# Designing a nanobody against an Emiliania huxleyi U-box protein

The target is a U-box domain-containing protein from Emiliania huxleyi, and the sequence used here may be just one domain of it.

Target: MAVAKRPPSVEEEEPPADFVCPITTEVMSDPVMAADGQSYERMAIERWLATKSTSPLTGEELEFTRLFPNHTLRRVIRQWQETARS

Starting nanobody: QVQLQESGGGLVQAGGSLRLSCTTSGFTSGINRVSWFRQAPGEEREFVGAIIRKNGDTDYADSVKGRFTISRDNAKNTFYLQMNSLKTEDTAVYYCAALAFGRDNPYRLSHYWGQGTQVTVSS

Predicted structure:
Amino acid sequence: MAVAKRPPSVEEEEPPADFVCPITTEVMSDPVMAADGQSYERMAIERWLATKSTSPLTGEELEFTRLFPNHTLRRVIRQWQETARS
Amino acid sequence: QVQLQESGGGLVQAGGSLRLSCTTSGFTSGINRVSWFRQAPGEEREFVGAIIRKNGDTDYADSVKGRFTISRDNAKNTFYLQMNSLKTEDTAVYYCAALAFGRDNPYRLSHYWGQGTQVTVSS
């Protein structure tokens, strides 16, 4: 039988939590900031906001649904990826 | 110690239904969001759906929308994935993941994963 790949535990070598999208659980490639002050992968939060106006983290209503690119976070994530060593 | 345990997987014929459970324990600060993912052999992990524990908001991947439903039972610390109208393409190991603040780092959100449960849909 084919072996399914397990996600790593939180105690394993993981990217910094601030680089990980709360929705996708993956390192963000296009981080955008929502009204709740959290950054998300653009595609994931846009999909959420297509039918909802609440925070994907807390469930609280967002003050606005406009998203702002987080250029600094994108740059830091890319630098981390380029300099990471095993 | 925090734990998530999936159960309810098995073999089912196409068109059938199955309910998976994700039982959680040890989350002292509570859980913000529970998500279901799946991974078929040789494929990358795929998002299935999620629920916000506090208000019950849900989200689903397009491939399962209308067929799968996520719900919760806070009294049992359990989240469910009800899978209806199953297709052979739904065959995978299913994982639940919880987004919650860490016990030792209460200001940092972390994802916690279960061990997975196999779902096999035969034609």
């Amino acid at each position: 039988m084919a072996v399914a790949k397990r996600p790593p535990s939180v105690e394993e070598e993981e990217p910094p939590a601030d680089f990980v999208c709360p929705i996708t659980t993956e390192v963000m490639s296009d981080p955008v900031m929502a009204a709740d002050g959290q950054s998300y992968e653009r595609m994931a939060i846009e999909r959420w906001l297509a039918t909802k106006s609440t925070s994907p983290l807390t469930g609280e209503e967002l003050e606005f649904t406009r998203l702002f690119p987080n250029h600094t976070l994108r740059r830091v994530i890319r630098q981390w990826q380029e300099t990471a060593r095993s | 110690q925090v734990q998530l345990q999936e159960s309810g997987g098995g073999l089912v014929q196409a068109g059938g239904s199955l309910r998976l459970s994700c039982t959680t324990s040890g989350f002292t600060s509570g859980i913000n969001r529970v998500s279901w993912f799946r991974q078929a052999p040789g494929e990358e992990r795929e998002f299935v759906g999620a629920i916000i524990r506090k208000n019950g908001d849900t989200d689903y991947a397009d491939s399962v929308k209308g067929r799968f439903t996520i719900s919760r039972d806070n009294a049992k610390n359990t989240f469910y994935l009800q899978m209806n109208s199953l297709k052979t393409e739904d065959t995978a190991v299913y994982y639940c993941a919880a987004l919650a603040f860490g016990r030792d780092n209460p200001y940092r959100l972390s994802h916690y994963w279960g061990q997975g449960t196999q779902v096999t849909v035969s034609s």

The site consists mostly of two target loops, V20 to E26 and K52 to E60, with R47 and W48 on a neighbouring helix. Numbering runs sequentially along each chain and follows no antibody scheme, and every substitution is in the binder. All structures and outcomes here are computed predictions, with nothing measured experimentally.

## The face over target P56 and L57

Round 1 tries R33I/F101Y. In CDR1, R33 hydrogen-bonds to the backbone of target P56, while F101 in CDR3 has no stable contact. The variant scores below the starting design. It cannot be placed confidently on the target, perhaps because isoleucine cannot supply that hydrogen bond.

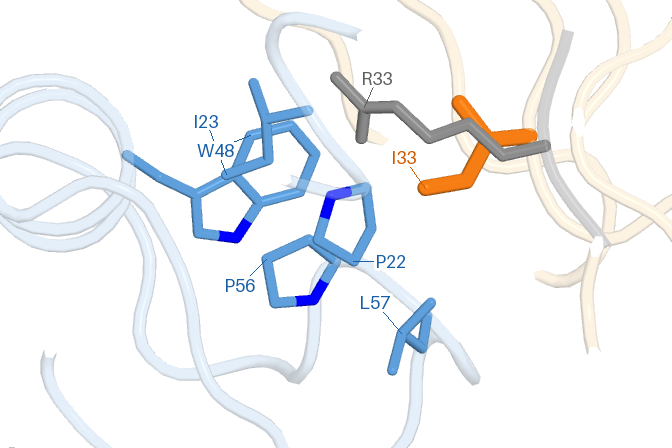
R33I near target P22, W48 and P56, with the old side chain gray, the new one orange and target residues blue. Throughout, dashed lines are the polar contacts of just the one model drawn; only those that persist from model to model count as bonds in the text.

Round 2 combines R33V/K54R/L99W/L109V. Besides the R33 bond, this involves K54's salt bridge to target E60, L99's packing against target P22 and L57, and L109's against target L57. Predicted affinity falls. No reliable pose emerges; removing the arginine and crowding the site with tryptophan are both plausible causes.

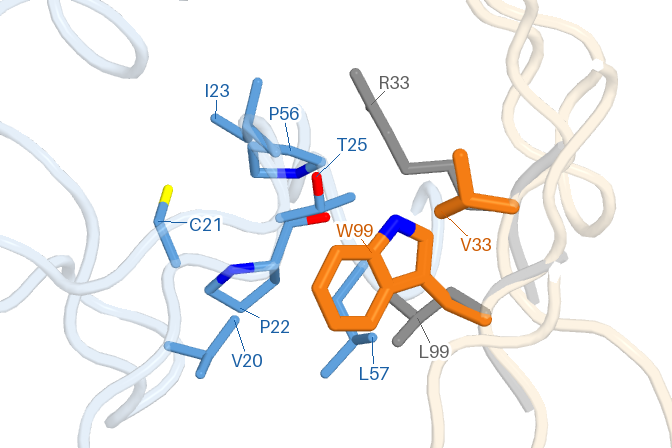
L99W and R33V overlaid on the earlier pose, near target P22, P56 and L57.

Round 3 tests D57Y/L99M. In CDR2, D57 rests against target W48 and K52 and hydrogen-bonds to target T54, while L99 supplies nonpolar packing from CDR3. The pair is expected to hurt. Placement is uncertain, but tyrosine may be too bulky for the aspartate's spot.

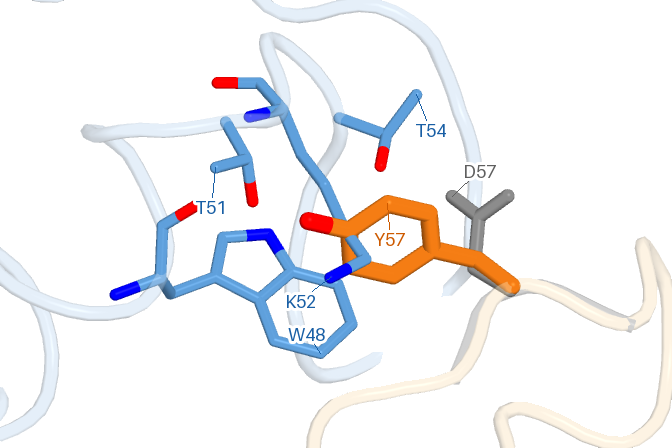
D57Y overlaid on the earlier pose, beside target W48, K52 and T54.

Round 4 replaces the same two residues with D57K/L99D. The modelled interface deteriorates, leaving no dependable pose. Lysine could repel target K52, and aspartate would put a charge against nonpolar target P22 and L57.

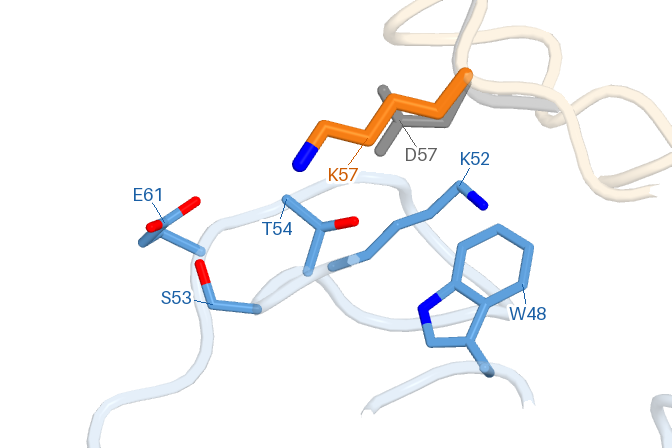
D57K overlaid on the earlier pose, beside target W48, K52 and T54.

Round 5 makes R33P/D57Y/T58R/D59E. Along with R33 and D57, it alters binder T58, whose backbone hydrogen-bonds to target K52, and D59, which pairs with target R47 and leans on target W48. The set is predicted to be harmful. The pose is unresolved, possibly because so much polar chemistry changes at once.

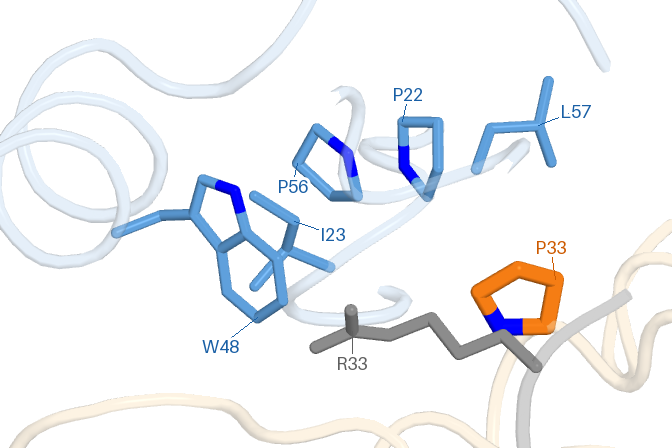
R33P near target W48, P56 and L57.

Round 6 introduces N32L/I52L/R103E/Y107S. N32 in CDR1 touches target L57 and hydrogen-bonds to its backbone, and I52 in CDR2 lies against target W48, P56 and G59. Neither CDR3 residue has a lasting contact. Predicted affinity rises sharply, and all four substitutions carry forward.

Binder L52 now meets target W48, P56 and L57, while L32 only grazes target L57. Framework F37 gains target T24, but N55 leaves target G59 and D57 leaves target W48. Leucine at 52 may fit this nonpolar patch better, though no single substitution can be credited.

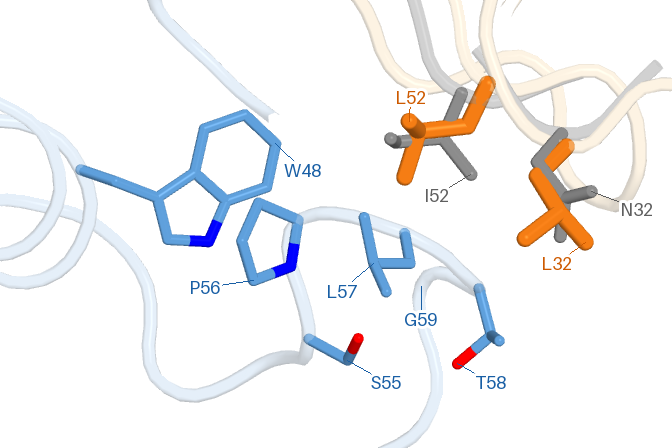
I52L and N32L with target W48, P56, L57 and G59.

## CDR3 and the surface around target P22

Round 7 applies G102L/S110R in CDR3. G102 has no regular partner, and S110 just brushes target K5 and A17. The variant scores above the best design so far and replaces it. Neither new side chain holds a contact, and packing is lost between R45 and target P7 and between R108 and target A17. The contacts do not explain the gain.

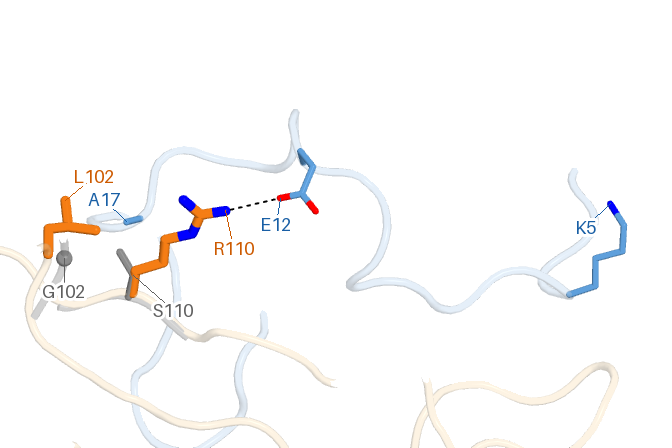
S110R and G102L with target K5, E12 and A17.

Round 8 tries R33L/L109A/R110S/H111L. R33 still bonds to target P56, L109 skims target A17, Q38 and L57, and R110 has no fixed partner. H111 sits against target P22 and T25 and hydrogen-bonds to that proline's backbone. The modelled interface deteriorates severely. No trustworthy pose remains, perhaps because neither leucine can replace a side-chain hydrogen bond.

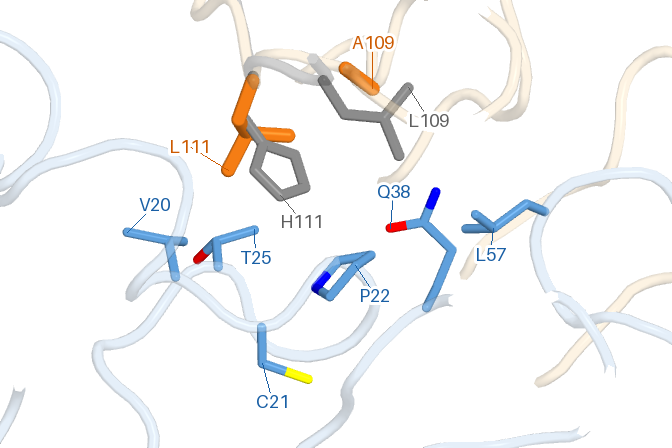
H111L and L109A overlaid on the earlier pose, near target P22, T25, Q38 and L57.

Round 9 isolates the histidine over target P22 and T25 with H111Q. Predicted affinity falls steeply, and the nanobody has no clear placement. Glutamine can also form hydrogen bonds, so the ring's shape and bonding geometry probably matter beyond polarity alone.

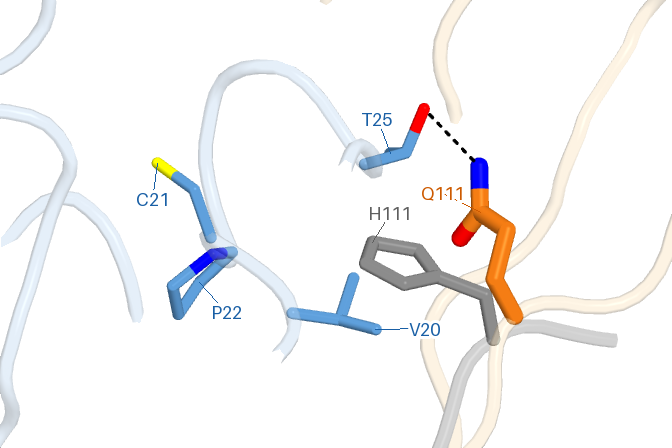
H111Q beside target V20, C21, P22 and T25.

Round 10 tests R33A/T58Y, at the residues bonded to target P56 and K52 respectively. It scores far below the best design so far, with an uncertain pose. Binder T58 bonds through its backbone, which tyrosine retains, so the shortened side chain at 33 is the likelier cause.

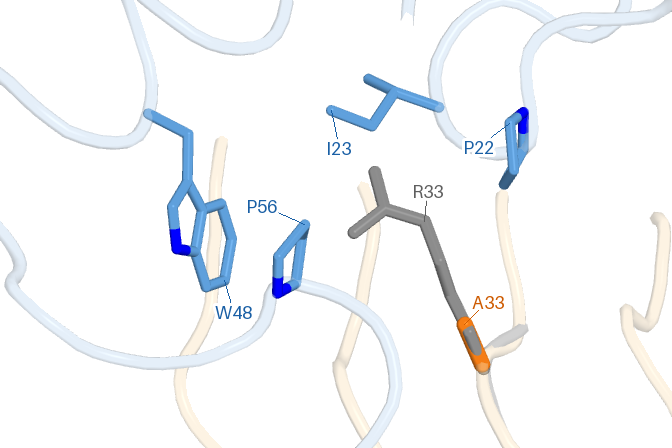
R33A overlaid on the earlier pose, near target P22, W48 and P56.

Round 11 combines R33K/L52W/R108Y/L109F. R33 and L52 both engage target P56, R108 now forms a salt bridge with target D18, and L109 makes only glancing contacts. The combination is expected to hurt badly. It yields no reliable pose; tyrosine cannot keep the charge pair, and the added aromatic bulk may not fit.

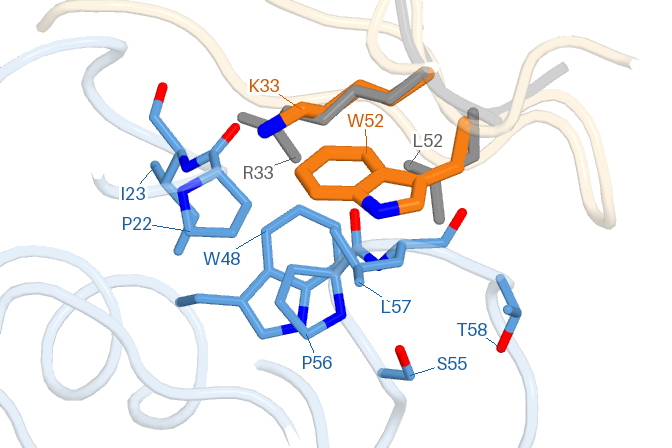
L52W and R33K overlaid on the earlier pose, near target W48, P56 and L57.

Round 12 makes G30S/R33I/R108S/H111L. G30 in CDR1 has no stable contact, whereas the others bond to target P56, D18 and P22 respectively. Predicted affinity drops heavily. Placement is unresolved, plausibly because the side chains making those polar links disappear together.

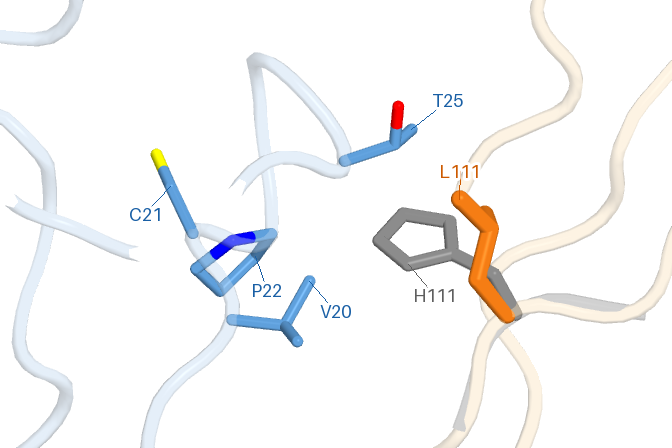
H111L overlaid on the earlier pose, beside target P22 and T25.

## The outer CDR3 loop and the central patch

Round 13 tries F101R, at a CDR3 position with no persistent target contact. The modelled interface improves, and the substitution is kept. R101 finds no steady partner either, but the pose shifts: L109 settles against target L57, while F37 loses target T24 and framework Y95 loses target P7. The effect may be indirect, through loop shape.

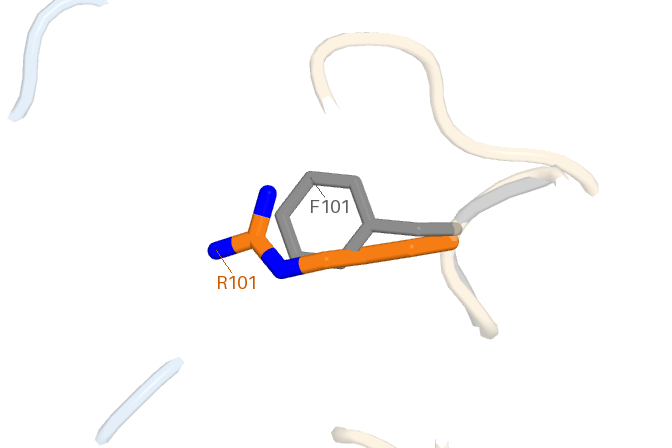
F101R, with no target residue close enough to be drawn.

Round 14 introduces L52H/D57E/T58W/L109W. Beforehand, L52 covers target W48, P56 and L57, D57 forms a salt bridge with target K52, binder T58 bonds to that same lysine, and L109 rests on target P22 and L57. The variant scores far below the best design so far.

In a shifted pose, H52 hydrogen-bonds to the target P56 backbone, E57 to target T54 and W109 to target Q38, while W58 hardly reaches target K52. R33 loses its bond, position 52 leaves target W48, and the salt bridge at 57 disappears. The new bonds apparently do not compensate.

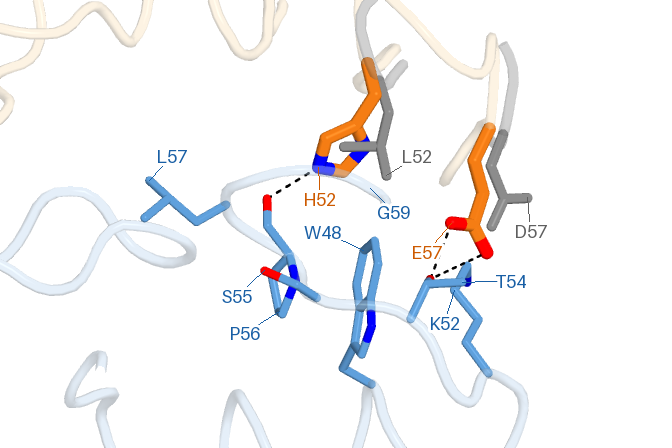
L52H and D57E with target W48, K52, T54 and P56.

Round 15 tests L32N/R33I/R101F/H111F. It restores starting residues at 32 and 101, which have little or no contact, and replaces the partners of target P56 and P22. The set is predicted to be very harmful, and no confident placement results. Phenylalanine offers a ring but lacks histidine's hydrogen bonding, which may contribute alongside the loss of R33.

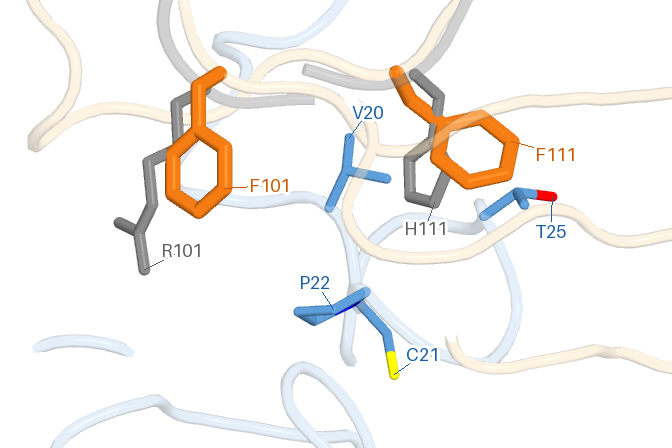
H111F and R101F overlaid on the earlier pose, with target P22 and T25.

Round 16 applies L32V/R33Y/L52M/H111S. L32 lightly touches target L57, L52 lies on the target W48 patch, and R33 and H111 hold their bonds to the target backbone. The modelled interface deteriorates greatly. The pose is uncertain, but serine is probably too short to stand in for histidine, and the other substitutions may add to the cost.

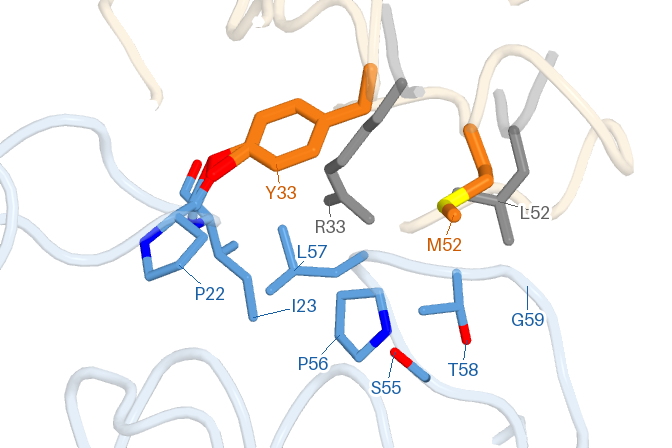
L52M and R33Y near target P22, P56 and L57.

Round 17 makes L102R, replacing a CDR3 leucine that has no steady contact. Predicted affinity falls. R102 is likewise unpartnered, and L109 loses its packing against target L57, suggesting an indirect effect on the loop. Since arginine is favored at 101, position seems to matter more than overall charge.

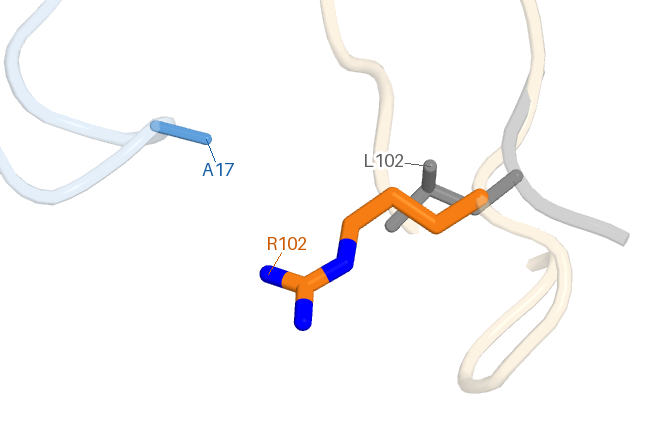
L102R with target A17.

## What the target wants from a binder

The best design overall comes from round 13. It carries N32L/I52L/F101R/G102L/R103E/Y107S/S110R and scores far above the start.

Final nanobody: QVQLQESGGGLVQAGGSLRLSCTTSGFTSGILRVSWFRQAPGEEREFVGAILRKNGDTDYADSVKGRFTISRDNAKNTFYLQMNSLKTEDTAVYYCAALARLEDNPSRLRHYWGQGTQVTVSS

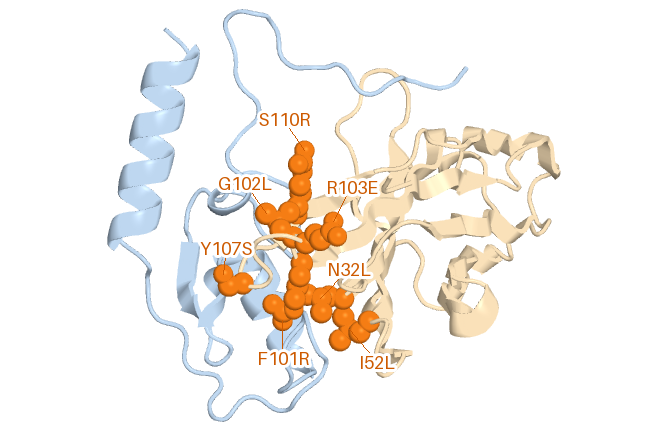
The final complex, with the target pale blue, the binder pale orange and side chains that differ from the start as orange spheres.

The predictions favor hydrogen bonds to the backbone of the target's loops: binder H111 to target P22, and binder R33 to target P56. Histidine has the clearest support, since changing it alone to glutamine is very costly. Every variant lacking R33 also scores lower, though each carries other substitutions.

Around these bonds, the preferred packing comes from leucines at binder 52, 99 and 109, which together cover target P22, W48, P56 and L57, and from framework F37 and W113 against target T25. Complementary charges complete the modelled interface, with binder K54, D57, D59 and R108 meeting target E60, K52, R47 and D18 respectively.

The predictions disfavor combinations that put large aromatics in place of those leucines or remove those charge pairs. They favor conservative changes at the centre and leave more room for variation at CDR3 positions that make little direct contact, although the choice of side chain matters there too.